Side-chain changes in a minibinder against acylphosphatase

The target is acylphosphatase from Aliivibrio fischeri.

Target sequence: MSQKSYLFNVKGKVQRVGFRFHTAHNALKLGLTGYARNQEDGSVEVLVCGSKDKINQFLEWLQVGPQLARVDSIKQEETQWQELTDFKMY

Starting binder sequence: LSAEEIAVIAEMRMRKRLLPEWKAALREEARRRLAAGKEPDADVEEMARTDLEPQKAFFKRTLRELREELRQARRRRGAQ

In silico complex, binder last:
């Protein structure tokens, strides 16, 4: 089973609504590592690393987001695989 | 372990690990906003608390309540 790394840029009402917390929670439940980082332009950068199948399940959740958020768009890009052990919030 | 037990244990792990990490991130973001002059007369702890407050419904169950749920789930499994 090959490990993949995907970088998402999530735009919308996604800062100060618990987005990073719920993102970390859902990623860890799927066994994914990575991070969620608030950006200066109001977007959130999300990196997830793990199996492609689990990343696809995570993306399904990400398109909806938590109750208080409004996800307007997600730009995605496969990146070089990273060996991470945790999921961080920045 | 039953699925019920696993779900409760996972929630307890989230409370013990992920929540403190999120609070730290909220404090760091508050420090950055304060340094940028975005919220004069505020302090870091109040700013972080304001961001956390709308999420309190997500945390309505305490660790004590989760321990009780686990005990009940174990009892249900043992009754089979």
């Amino acid at each position: 089973m090959s490990q993949k790394s995907y970088l998402f840029n999530v735009k919308g009402k996604v800062q100060r609504v618990g987005f990073r917390f719920h993102t970390a929670h859902n990623a860890l439940k799927l066994g994914l590592t990575g991070y969620a980082r608030n950006q200066e332009d109001g977007s959130v950068e999300v990196l997830v690393c793990g199996s492609k199948d689990k990343i696809n399940q995570f993306l399904e959740w990400l398109q909806v987001g938590p109750q208080l958020a409004r996800v307007d768009s997600i730009k995605q890009e496969e990146t070089q695989w990273q060996e991470l052990t945790d999921f961080k919030m920045y | 372990l039953s699925a019920e037990e696993i779900a409760v244990i996972a929630e307890m792990r989230m409370r013990k690990r992920l929540l403190p990490e999120w609070k730290a991130a909220l404090r760091e973001e508050a420090r950055r906003r304060l340094a940028a002059g975005k919220e004069p007369d505020a302090d870091v702890e109040e700013m972080a608390r304001t961001d956390l407050e709308p999420q309190k419904a997500f945390f309505k169950r305490t660790l004590r309540e989760l321990r009780e749920e686990l005990r009940q789930a174990r009892r249900r499994r043992g009754a089979q």

All structures and binding effects described here are predicted by computation, not measured.

Round 1. Q55G, in the binder's helix 2, is expected to reduce affinity sharply. The glutamine hydrogen-bonds to target H22 and the backbone of target V17, and rests against target G18. Glycine has no side chain to do this and tends to loosen helices, which may explain why the variant has no reliable pose.

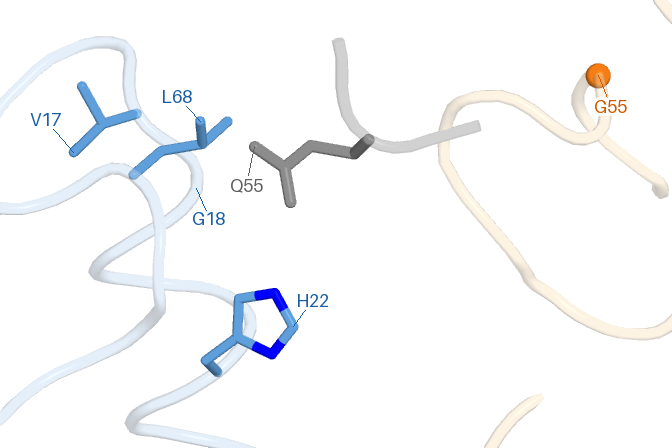
Q55G overlaid on the earlier pose, with the old side chain gray, the new orange, and target V17, G18, H22 and L68 blue. Throughout, dashed lines are the polar contacts of just the one model drawn; a bond that most other predictions lack is treated as absent in the text.

Round 2. With E11V and R17K in helix 1, predicted binding is greatly reduced. Binder E11 only grazes target H25, while R17 forms a salt bridge with target D86. Lysine keeps the charge with less reach, and valine suits helices poorly, so either could account for the uncertain placement.

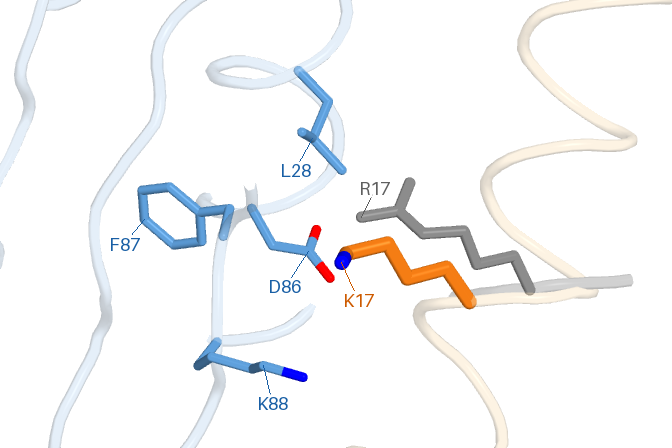
R17K overlaid on the earlier pose, near target L28 and D86.

Round 3. L26Y, in helix 1, scores far below the starting design. The leucine hardly reaches target R20, so lost contact does not explain why no dependable pose emerges. The larger ring may not fit.

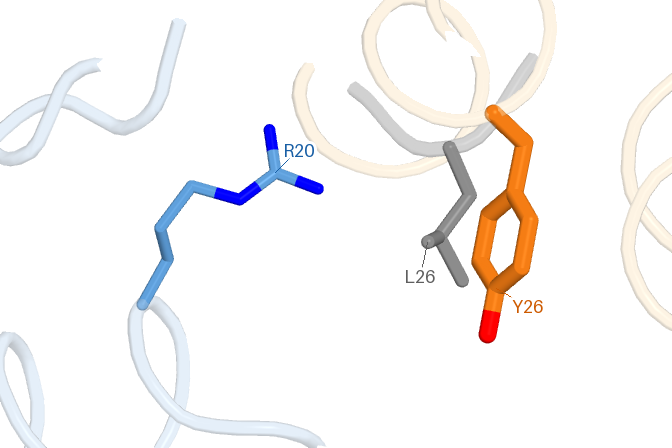
L26Y overlaid on the earlier pose, beside target R20.

Round 4. P54F, in helix 2, is computed to be strongly unfavorable. The proline just brushes target L68, and the variant cannot be placed with confidence. A bulky aromatic group perhaps crowds this target loop.

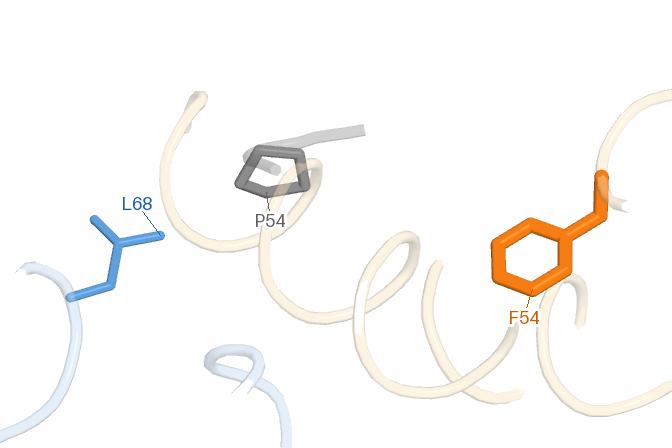
P54F overlaid on the earlier pose, beside target L68.

Round 5. Together, E29V and R33T in helix 1 greatly reduce predicted binding. Threonine removes a positive charge near target R16, but valine cannot reproduce E29's salt bridge to target R20 or its hydrogen bond to target N38. That loss plausibly leaves the pose unsettled, though neither change is tested alone.

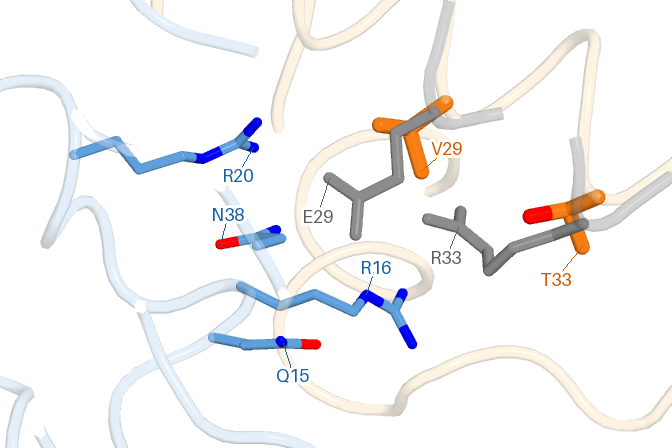
E29V and R33T overlaid on the earlier pose, with target R16, R20 and N38.

Round 6. W22F, in helix 1, improves predicted binding and gives the best design so far. Tryptophan lies against target G18, F21 and M89, and phenylalanine gives up only G18. The smaller ring may sit more comfortably on this hydrophobic patch.

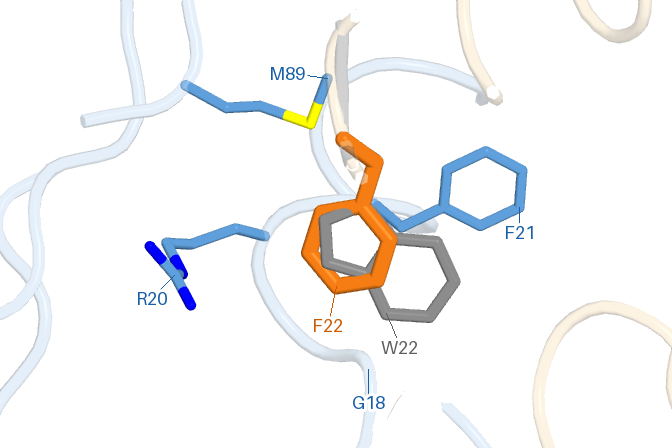
W22F among target G18, R20, F21 and M89.

Round 7. A variant adding M14T and L18F in helix 1 is predicted to bind far more weakly. Binder M14 covers target H25, L28 and K29, while L18 nestles among target F21, A24, H25 and M89. No convincing pose remains: threonine may be too short and polar, phenylalanine too bulky, or both.

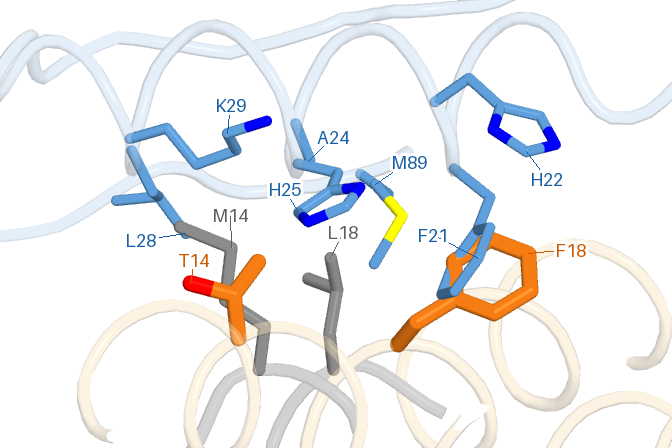
M14T and L18F overlaid on the earlier pose, with target F21, A24, H25 and L28.

Round 8. Q55G, now alongside F22, scores far below the best design so far. The glutamine's packing against target G18 and hydrogen bond to target H22 are removed, and the placement is again uncertain. In this background, helix 2 seems to need that support.

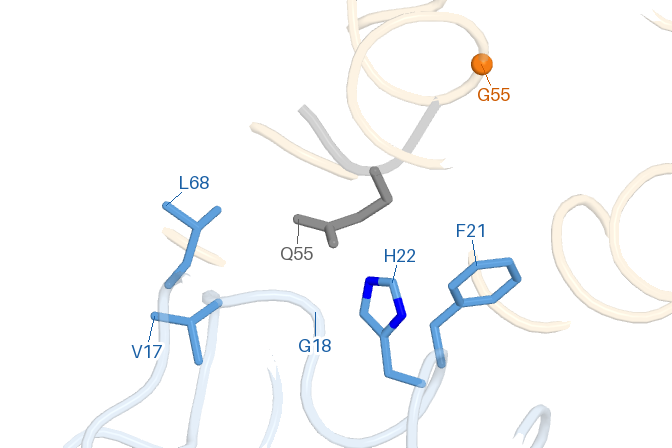
Q55G overlaid on the earlier pose, near target G18, F21 and H22.

Round 9. R15L, in helix 1, is expected to enhance affinity greatly and is carried forward. Arginine has no lasting target contact, whereas leucine presses against target H25. Binder E11 now reaches target H25 and K29, and P54 meets target L68, although F59 leaves target F21. A nonpolar side chain here appears to seat the helix better.

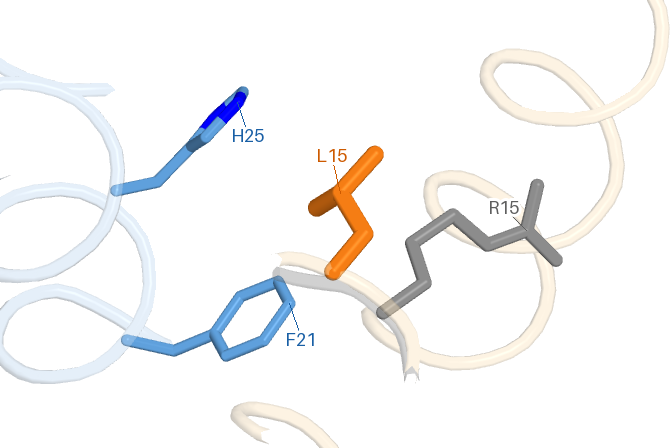
R15L beside target F21 and H25.

Round 10. Predicted binding is much reduced by E11Y in helix 1. The glutamate hydrogen-bonds to target H25 and lies along target K29, forming a salt bridge with it. Tyrosine is larger and uncharged, either of which could explain the lack of a reliable pose.

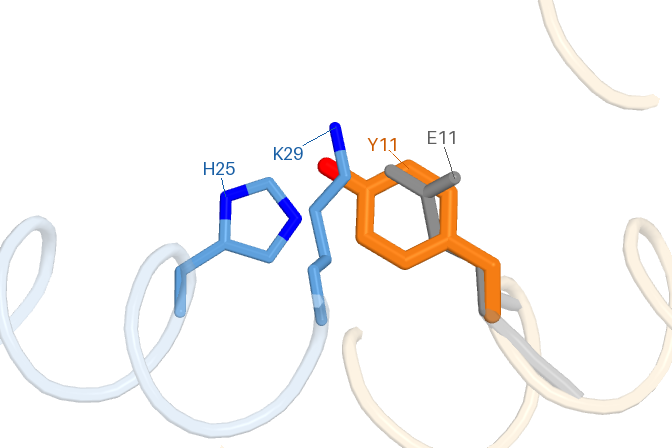
E11Y overlaid on the earlier pose, with target H25 and K29.

Round 11. The helix 1 pair L15H and E21V is computed to be highly unfavorable. Histidine trades packing against target H25 for a hydrogen bond, while valine removes a negative charge near target D86 and touches target M89. These look reasonable locally, but binder E11 loses its hydrogen bond to target H25, M14 its packing there, and L19 its contact with target F21. The wider losses probably outweigh the gains.

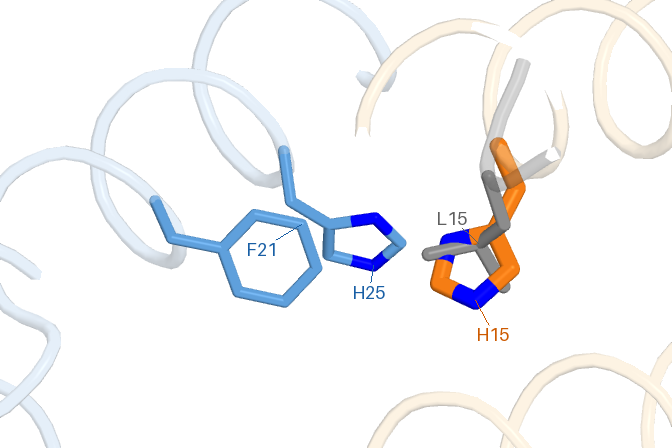
L15H beside target F21 and H25.

Round 12. R32H, in helix 1, leaves predicted binding essentially unchanged and is not kept. Arginine sits near the like charge of target R20, while histidine merely skims target E40. That repulsion apparently costs little.

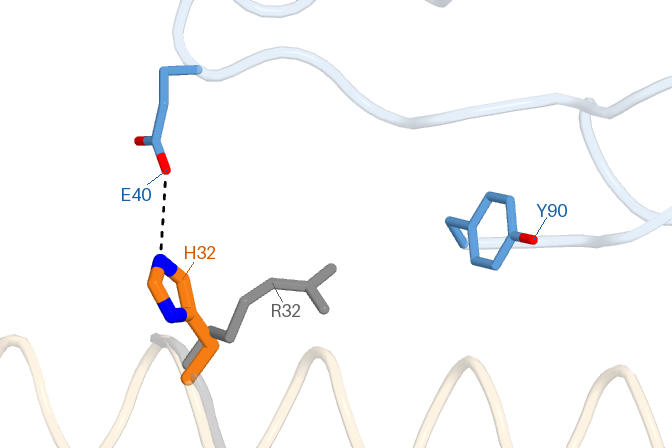
R32H with target E40 and Y90.

Round 13. With T50E and Q55G in helix 2, predicted binding is improved, and both are retained. T50 has no stable target contact, but E50 lies against target R16 and forms a salt bridge with it, as binder D51 loses its own. G55 gives up the hydrogen bond to target H22 and scarcely meets target G18 and F21. Meanwhile, D51 hydrogen-bonds to the backbone of target V17, and binder M47 and L15 gain packing against target R16 and F21, respectively. Since Q55G alone is unfavorable in earlier backgrounds, E50 may compensate for it, though L15 could also matter.

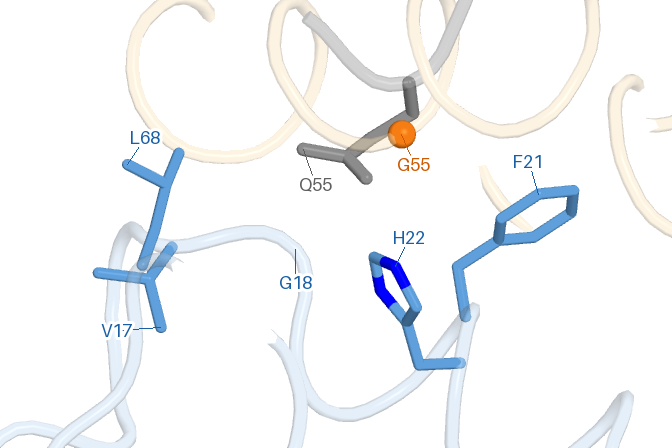
Q55G among target V17, G18, F21 and H22.

Round 14. A25S in helix 1 with F58Y in helix 2 scores about level with the best design so far, and neither is kept. Serine touches target M89 as alanine does. Tyrosine preserves the ring's contacts with target F21, H22 and H25 and adds a hydrogen bond to H25, while binder E11 loses its salt bridge to target K29.

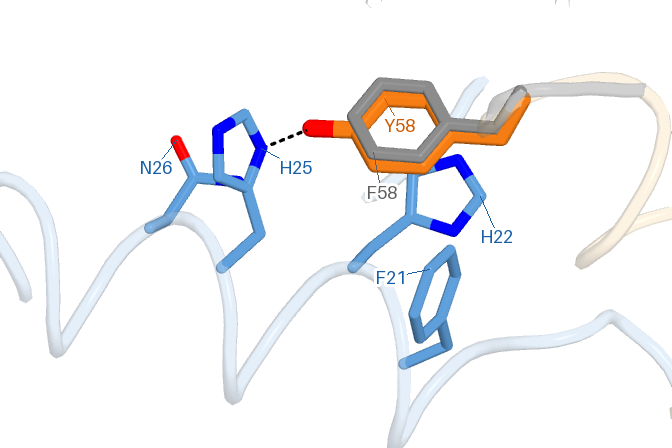
F58Y with target F21, H22, H25 and N26.

Round 15. The variant with L19Y in helix 1 and P54A in helix 2 is predicted to bind more tightly and becomes the best design so far. Tyrosine, like leucine, rests on target F21, and alanine keeps proline's contact with target V17 but not L68. Binder E29 gains packing against target N38, and M47 against target Q15. Aromatic contact or a more regular helix could be responsible, but the changes are not separated.

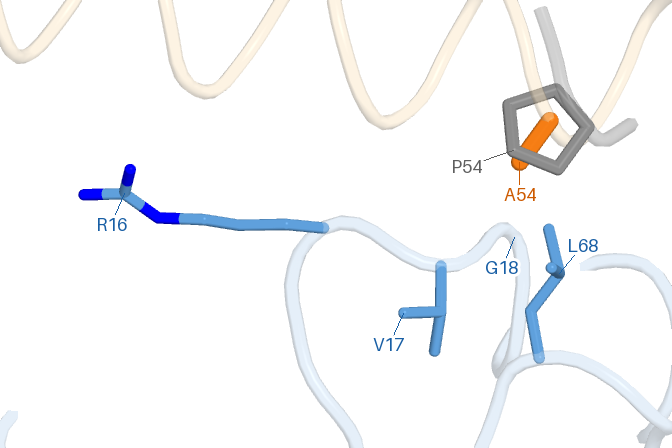
P54A near target R16, V17, G18 and L68.

Round 16. F22V, in helix 1, is expected to reduce affinity severely. Phenylalanine spans target F21 and M89, and with valine no trustworthy pose is found. The short, branched side chain probably leaves this patch uncovered.

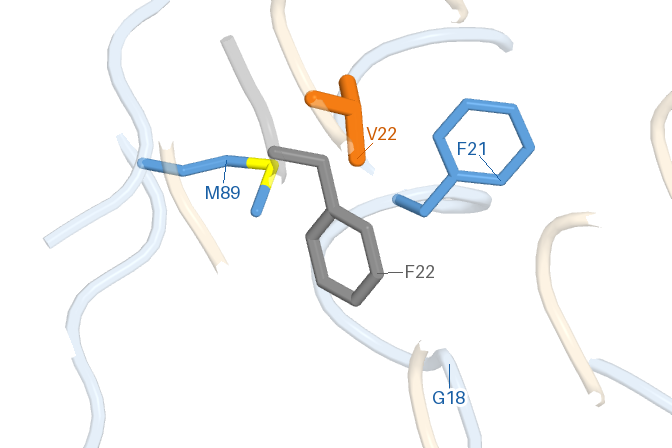
F22V overlaid on the earlier pose, with target G18, F21 and M89.

Round 17. With F58Y alone, predicted binding is about unchanged, so F58 stays in helix 2. Either ring covers target F21, H22 and H25. The hydroxyl's added hydrogen bond to target H25 may only repay the cost of shedding water.

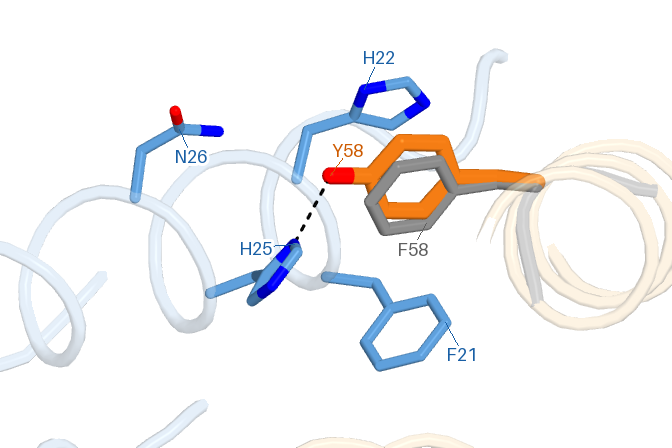
F58Y beside target F21, H22 and H25.

Round 18. Y19W, in helix 1, is computed to be roughly neutral, and Y19 remains. Both rings lean on target F21, and the larger indole finds no additional partner.

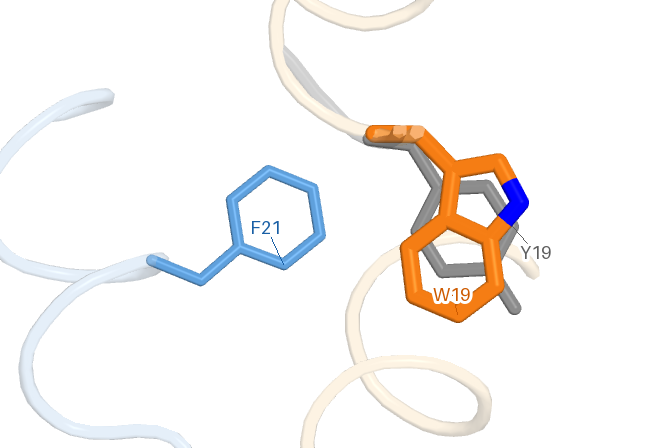
Y19W beside target F21.

The best design overall comes from round 15. It carries R15L, L19Y, W22F, T50E, P54A and Q55G, scores far above the start, and has a confidently predicted interface.

Final binder sequence: LSAEEIAVIAEMRMLKRLYPEFKAALREEARRRLAAGKEPDADVEEMAREDLEAGKAFFKRTLRELREELRQARRRRGAQ

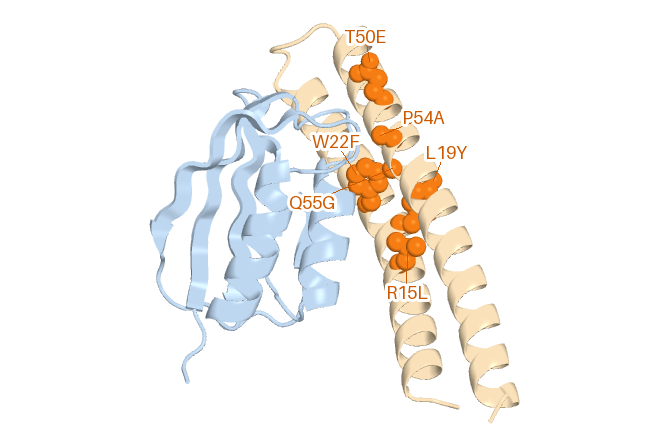
The final complex, with the target pale blue, the binder pale orange, and side chains that differ from the start as orange spheres.

The predictions favor a hydrophobic binder face over target F21, H25, L28 and M89, built from M14, L15, L18, F22 and F58. Binder position 15 prefers leucine to arginine, and position 22 prefers phenylalanine to either tryptophan or valine. Position 19 accepts tyrosine or tryptophan, and position 58 phenylalanine or tyrosine.

Around that face, they favor complementary charges: binder E11 with target K29, R17 with target D86, E29 and D51 with target R20, and E50 with target R16. They argue against large rings at binder positions 11, 26 and 54, and against removing Q55 without other support at the target's R16 loop. An extra hydrogen bond or one less repulsion does not by itself ensure tighter predicted binding.